# Side-chain replacements in an antibody Fv modelled against a DUF4259 protein

The starting design is an antibody Fv that sits on an acidic, largely helical surface of a DUF4259 domain-containing protein from *Corynebacterium*. All structures and outcomes here are computed predictions, and none has been confirmed by experiment.

Target: MGAWDDAILTEEVNVDFLDEISELDTQDILEALEDACLLVVNQDNATEDEHLNGQAAATIAAIMFGAPYSAGQVLENYPFIRELVGEGSEALRGAAAQVLEEADVEYDLEAYLEALN

Starting design: VH: QVQLVESGGGVVRPGRSLRLSCAASGFTVSDYNMNWVRQAPGKGLEWVAYIRYEKDFTYYRDSVKGRFTISRDDSKNTLYLQMNSLRTEDTAVYYCAREEEFEVSEYYYRYTIAVWGLGTTVTVSS VL: DIVMTQSPLSLSVTPGEPASISCRSSQSKPPWLYLTKLDWYLQKPGHSPQLLIYLVSNRYSGVPDRFSGSGSGTEYTLKISRVEAEDVGVYYCMQSRFTRRTFGQGTKLEIK

Numbering runs sequentially along each chain. Binder residues carry a VH or VL prefix, and unprefixed residues belong to the target.

In CDR-L1, VL Trp32 lies against Phe17, Glu20, Ile21, Ala32 and Ala36, while VL Tyr34 covers Asp35, Leu38, Leu39 and Asn42. VL Lys37 forms a salt bridge with Glu31. From CDR-H3, VH Arg110 pairs with Glu34 and Asp35, and VH Tyr108 meets Leu38 and Ala95. CDR-H2 and CDR-L3 contact the stretch from Leu24 to Asp28.

Each variant is made from, and compared with, the best design so far, called the reference.

## 1. VL L33M

VL Leu33, in CDR-L1, only grazes Asp35 and Leu39. With methionine here, the variant ranks better and becomes the reference.

Methionine's own contacts are just as slight, but VH Arg52 gains a salt bridge with Asp28, VH Tyr59 a hydrogen bond to Asp25, and VL Pro30 contact with Glu20. A flexible, unbranched side chain may help the surrounding loops settle.

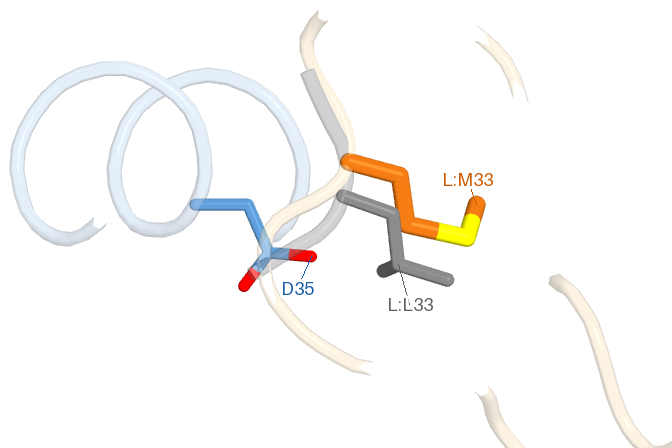
VL L33M near Asp35, with the old side chain gray, the new one orange and the target blue. In every panel, a dashed line is a polar contact in that particular model; the discussion ignores those that don't recur across predictions.

## 2. VH S105L

In CDR-H3, VH Ser105 scarcely reaches Leu38. The leucine variant outperforms the reference in silico and is carried forward.

Leucine rests against Leu38, and the VL Leu35 backbone regains a hydrogen bond to Asp35. The larger, nonpolar side chain probably covers hydrophobic surface that serine leaves exposed.

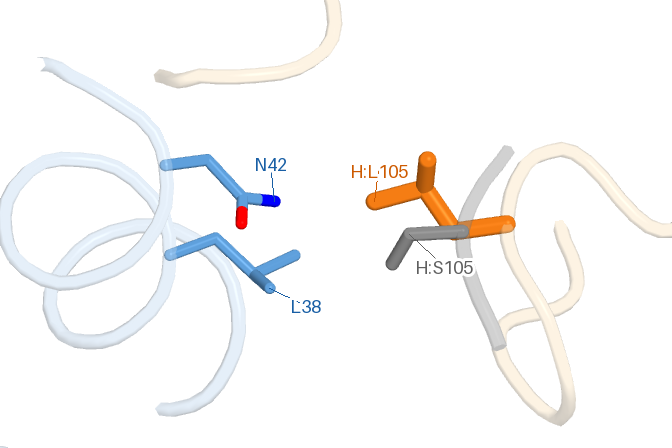
VH S105L beside target Leu38 and Asn42.

## 3. VL Y34D

VL Tyr34 spans Asp35, Leu38, Leu39 and Asn42, and its backbone hydrogen-bonds to Asp35. On replacement with aspartate, the modelled interface deteriorates sharply, so tyrosine stays.

Aspartate retains contact only with Asp35, setting negative charges side by side, and the VL Leu35 backbone bond is lost. Both repulsion and lost packing are likely to contribute.

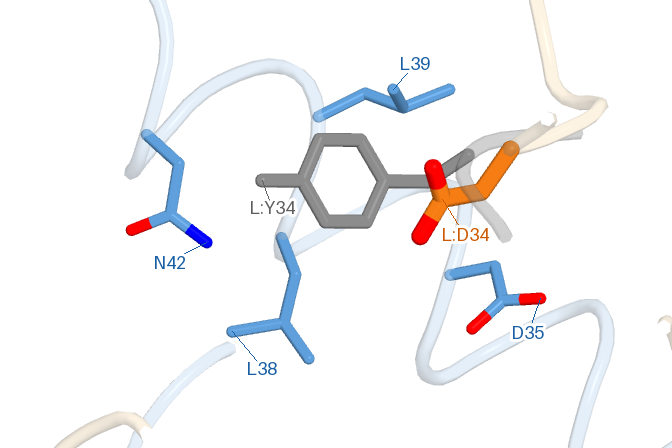
VL Y34D with target Asp35, Leu38, Leu39 and Asn42.

## 4. VL T99W

VL Thr99, in CDR-L3, hydrogen-bonds to Asp28. The tryptophan variant ranks about the same, and the reference is unchanged.

The indole merely brushes Asp28, while VH Arg110 gains a salt bridge with Glu31. Either the threonine's bond matters little or the new pairing offsets its loss.

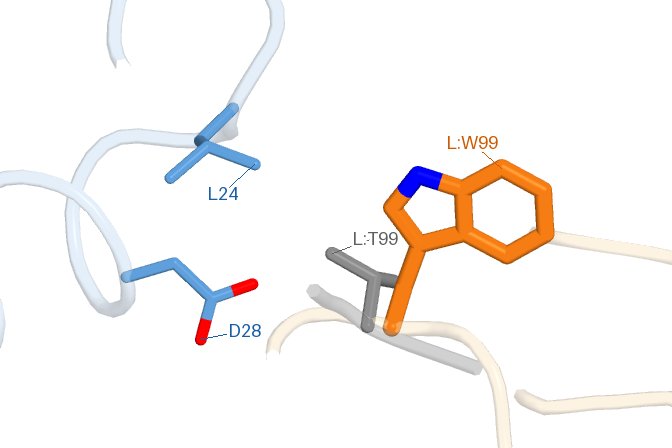
VL T99W near target Leu24 and Asp28.

## 5. VL M33F

Phenylalanine replaces VL Met33, which lightly touches Asp35 and Leu39. This variant is expected to be a much weaker binder, and methionine is kept.

The ring makes the same marginal contacts, so these do not explain the result. Since methionine outranks both leucine and phenylalanine, the site may accommodate a slender chain more easily than a branched or rigid one.

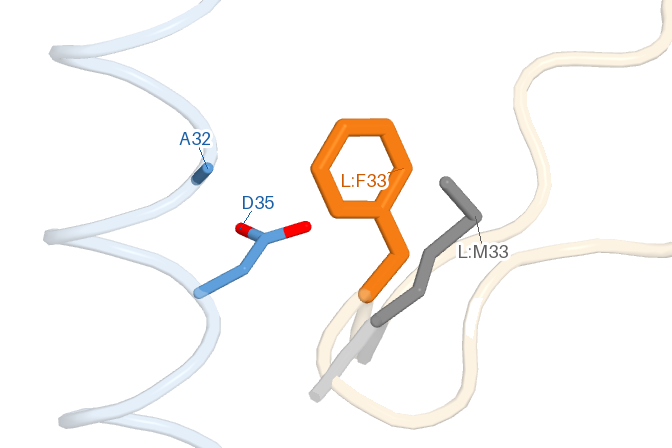
VL M33F near target Ala32 and Asp35.

## 6. VH Y59L

VH Tyr59, in CDR-H2, lies against Asp25 and hydrogen-bonds to it. Leucine leaves the ranking essentially level and is not adopted.

It keeps the packing without the hydrogen bond. The VL Leu35 backbone bond also disappears, but VH Phe57, VH Leu105 and VH Tyr108 gain contacts with Thr26, Asn42 and Ala95, respectively, which may compensate.

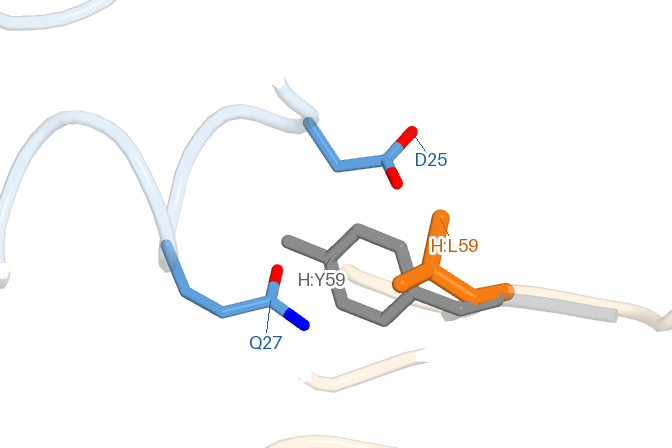
VH Y59L with target Asp25 and Gln27, the old binder laid onto the new pose.

## 7. VL P30H

In CDR-L1, VL Pro30 rests on Glu20. The histidine variant ranks far worse and is set aside.

Histidine keeps that contact and adds a hydrogen bond to Glu20, but VL Trp32 loses its packing against the same residue. Proline may hold the loop in a shape that positions the tryptophan, a role that an extra hydrogen bond would not replace.

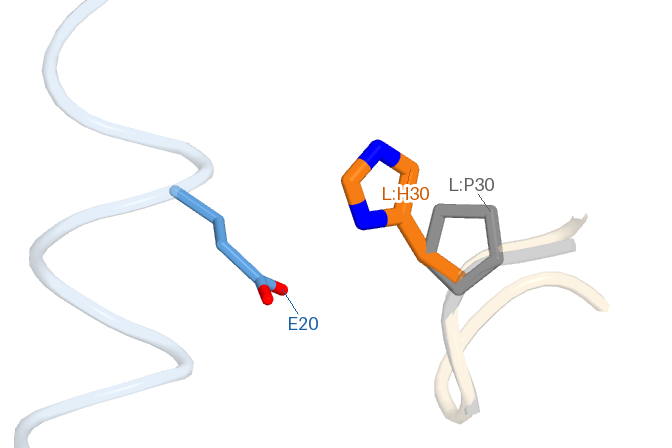
VL P30H beside target Glu20.

## 8. VH Y108D

VH Tyr108 now contacts Glu34, Leu38 and Ala91, and hydrogen-bonds to the Ala91 backbone. Aspartate underperforms in silico by a wide margin, and the reference stands.

Of those contacts, only Leu38 remains. The pose shifts, and VH Arg110 loses its salt bridge with Glu34. A short carboxylate probably fills the space poorly and is repelled by the acidic helix.

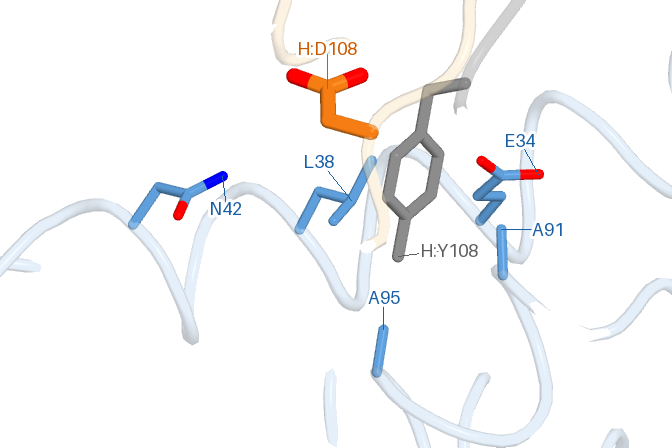
VH Y108D with target Glu34, Leu38, Asn42, Ala91 and Ala95.

## 9. VL P31Y

VL Pro31 makes only glancing contact with Leu39 and Glu50. With tyrosine in its place, the modelled interface deteriorates greatly, so proline is retained.

The ring skims Asp16, Phe17, Glu20, Leu39 and Asn53 without settling against any, and the VL Leu35 backbone bond is lost. As at the preceding position, proline's restraint on the loop may be what counts.

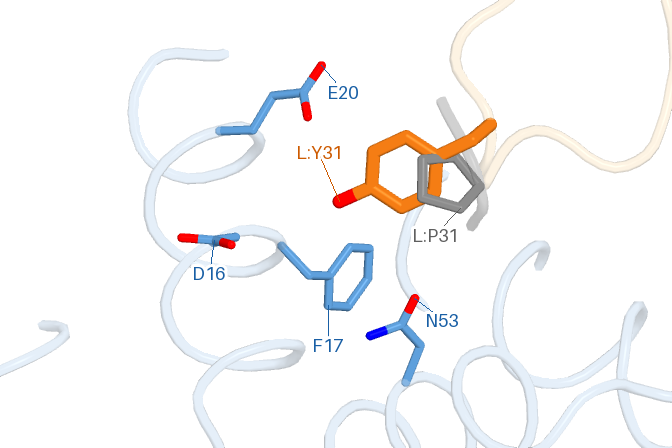
VL P31Y among target Asp16, Phe17, Glu20 and Asn53.

## 10. VL R100P

VL Arg100, in CDR-L3, has no persistent contact with the target. The proline variant ranks far better and becomes the reference.

Proline makes no lasting contact either, but VH Arg110 gains a salt bridge with Glu31, and VL Pro31 now lies against Asp49 and Glu50. The benefit appears indirect, perhaps arising from a stiffer CDR-L3 that helps seat neighboring loops.

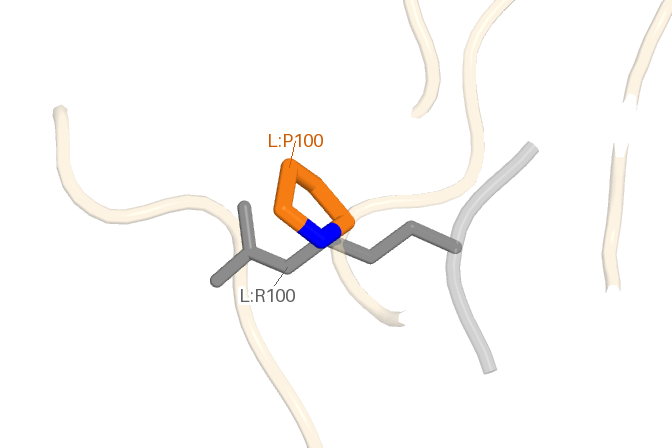
VL R100P, with no target residue close enough to be drawn.

## 11. VH Y108H

Histidine replaces VH Tyr108, which still touches Glu34, Leu38 and Ala91 and bonds to the Ala91 backbone. Predicted binding is about the same, and tyrosine remains.

The imidazole preserves the packing and hydrogen-bonds to Glu34 instead. Unlike aspartate, a smaller aromatic ring seems to fill the site adequately.

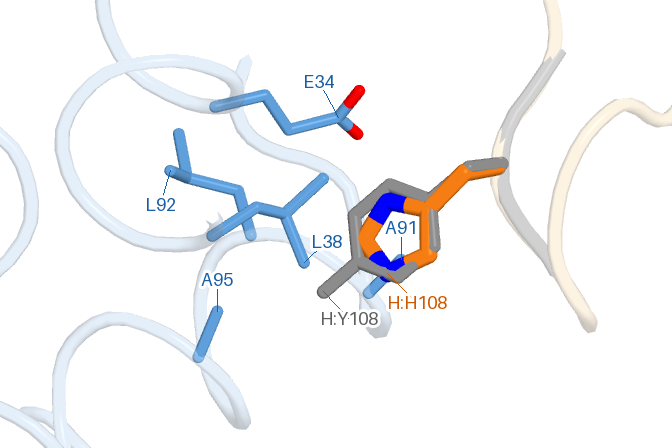
VH Y108H with target Glu34, Leu38, Ala91, Leu92 and Ala95.

## 12. VH Y108F

Phenylalanine removes the hydroxyl through which VH Tyr108 bonds to the Ala91 backbone. The variant performs comparably in silico and does not displace the reference.

The ring still meets Glu34, Leu38 and Ala91. Taken with the histidine and aspartate variants, this suggests that ring packing matters more here than the hydrogen bond.

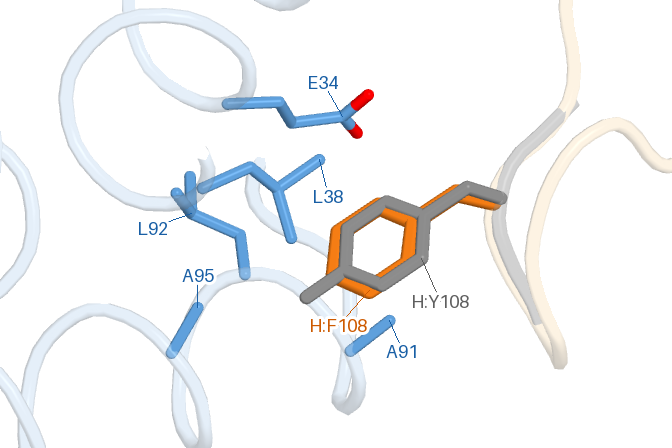
VH Y108F with target Glu34, Leu38, Ala91, Leu92 and Ala95.

## 13. VL Y34M

In the current reference, VL Tyr34 hydrogen-bonds to Asn42 in addition to its contacts with Asp35, Leu38 and Leu39. The methionine variant is expected to be a far weaker binder and is dropped.

Methionine keeps the other contacts but loses Asn42. VH Leu105 also parts from Leu38, and VL Arg97 loses a salt bridge with Asp28. Because a neutral replacement fares badly as well as an acidic one, the site probably depends on tyrosine's shape and reach.

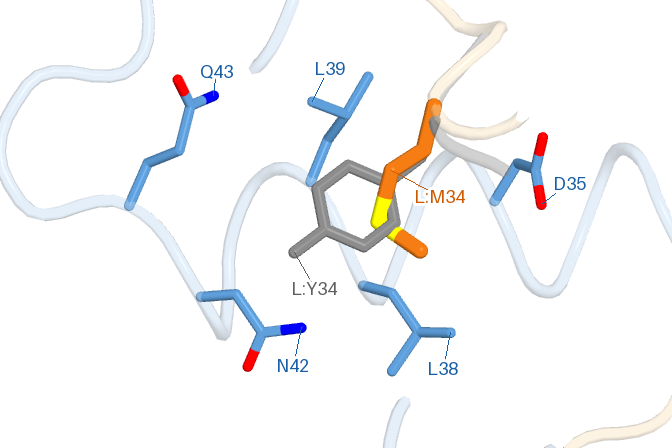
VL Y34M with target Asp35, Leu38, Leu39, Asn42 and Gln43.

## 14. VL L35N

VL Leu35, in CDR-L1, bonds to Asp35 through its backbone. Asparagine ranks worse, leaving leucine in place.

The backbone bond survives and the amide adds another to Asp35, so the contacts do not account for the decline. Leucine may support the loop from within, or burying a polar group may cost more than its bond returns.

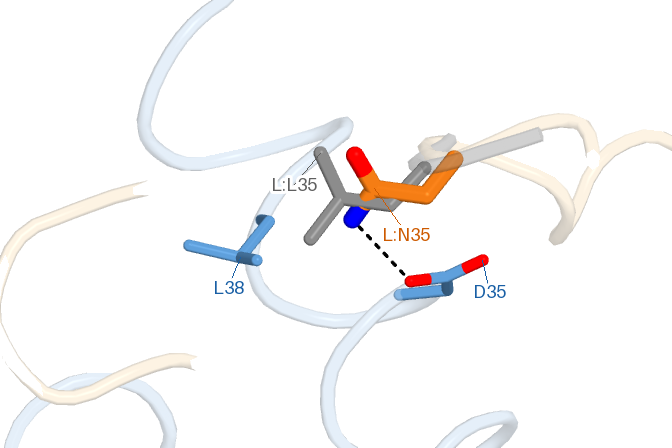
VL L35N near target Asp35 and Leu38.

## 15. VL R97S

From CDR-L3, VL Arg97 forms salt bridges with Asp28 and Glu31. The serine variant underperforms in silico and is not kept.

Serine only grazes Leu24. VH Leu105 loses contact with Leu38, as does VL Phe98 with Leu24. The likely cost is the removal of a long, positive side chain from between acidic residues.

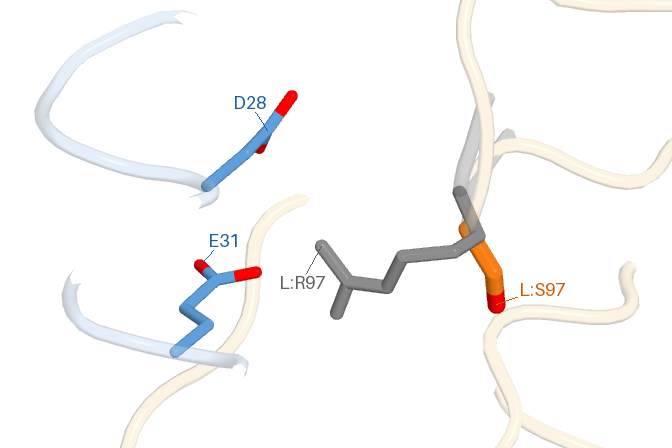
VL R97S with target Asp28 and Glu31.

## 16. VH R110K

VH Arg110 pairs with Glu31, Glu34 and Asp35 and hydrogen-bonds to the Glu31 backbone. With lysine, the modelled interface deteriorates markedly, and arginine stays.

Lysine keeps the bridges to Glu31 and Asp35 but loses Glu34 and the backbone bond. VH Tyr108 also releases Ala91, and VL Arg97 its bridge to Asp28. Charge alone seems insufficient: arginine's broad guanidinium group can engage more partners than lysine's amine.

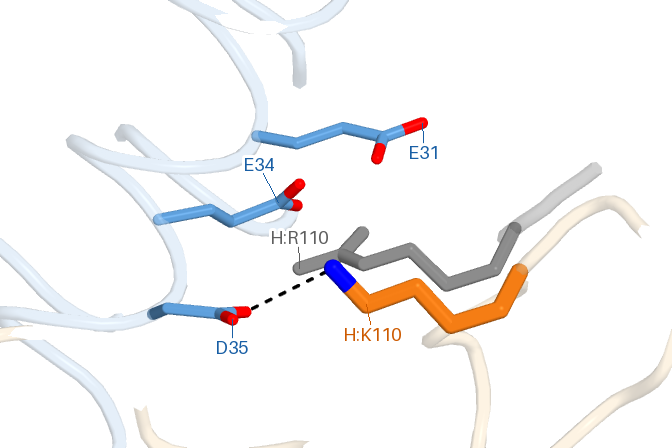
VH R110K with target Glu31, Glu34 and Asp35.

## The final design and what the target favors

The best design combines VL L33M, VH S105L and VL R100P. It ranks far better than the start, and its interface is predicted with confidence.

Final design: VH: QVQLVESGGGVVRPGRSLRLSCAASGFTVSDYNMNWVRQAPGKGLEWVAYIRYEKDFTYYRDSVKGRFTISRDDSKNTLYLQMNSLRTEDTAVYYCAREEEFEVLEYYYRYTIAVWGLGTTVTVSS VL: DIVMTQSPLSLSVTPGEPASISCRSSQSKPPWMYLTKLDWYLQKPGHSPQLLIYLVSNRYSGVPDRFSGSGSGTEYTLKISRVEAEDVGVYYCMQSRFTPRTFGQGTKLEIK

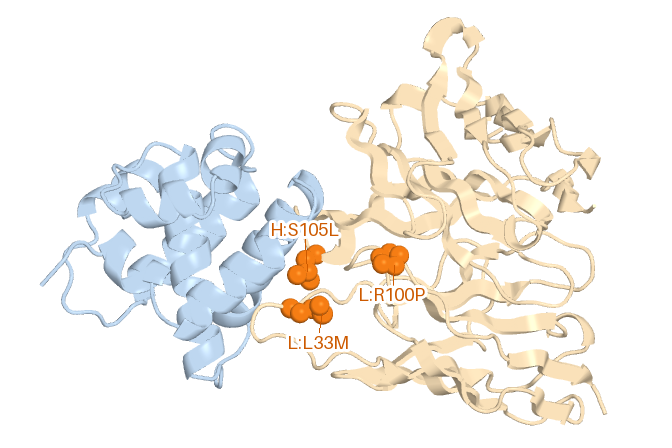
The final complex, with the target pale blue, the binder pale orange and side chains that differ from the start as orange spheres.

The predictions favor positive side chains facing Asp28, Glu31, Glu34 and Asp35, particularly VH Arg110 and VL Arg97. Around Leu38, they favor tyrosine at VL 34, leucine at VH 105 and an aromatic ring at VH 108. VL Trp32 packs broadly around Phe17 and Ile21, although no variant tests it. Loop shape appears to matter as well, with proline preferred at VL 30, 31 and 100 and methionine at VL 33. VH 59 and VL 99 each tolerate the replacement tried.

The predictions disfavor aspartate in place of the aromatic residues on this acidic surface, lysine at VH 110, and bulky rings at VL 30, 31 or 33. They also weigh against trading VL Pro30 or VL Leu35 for an extra hydrogen bond.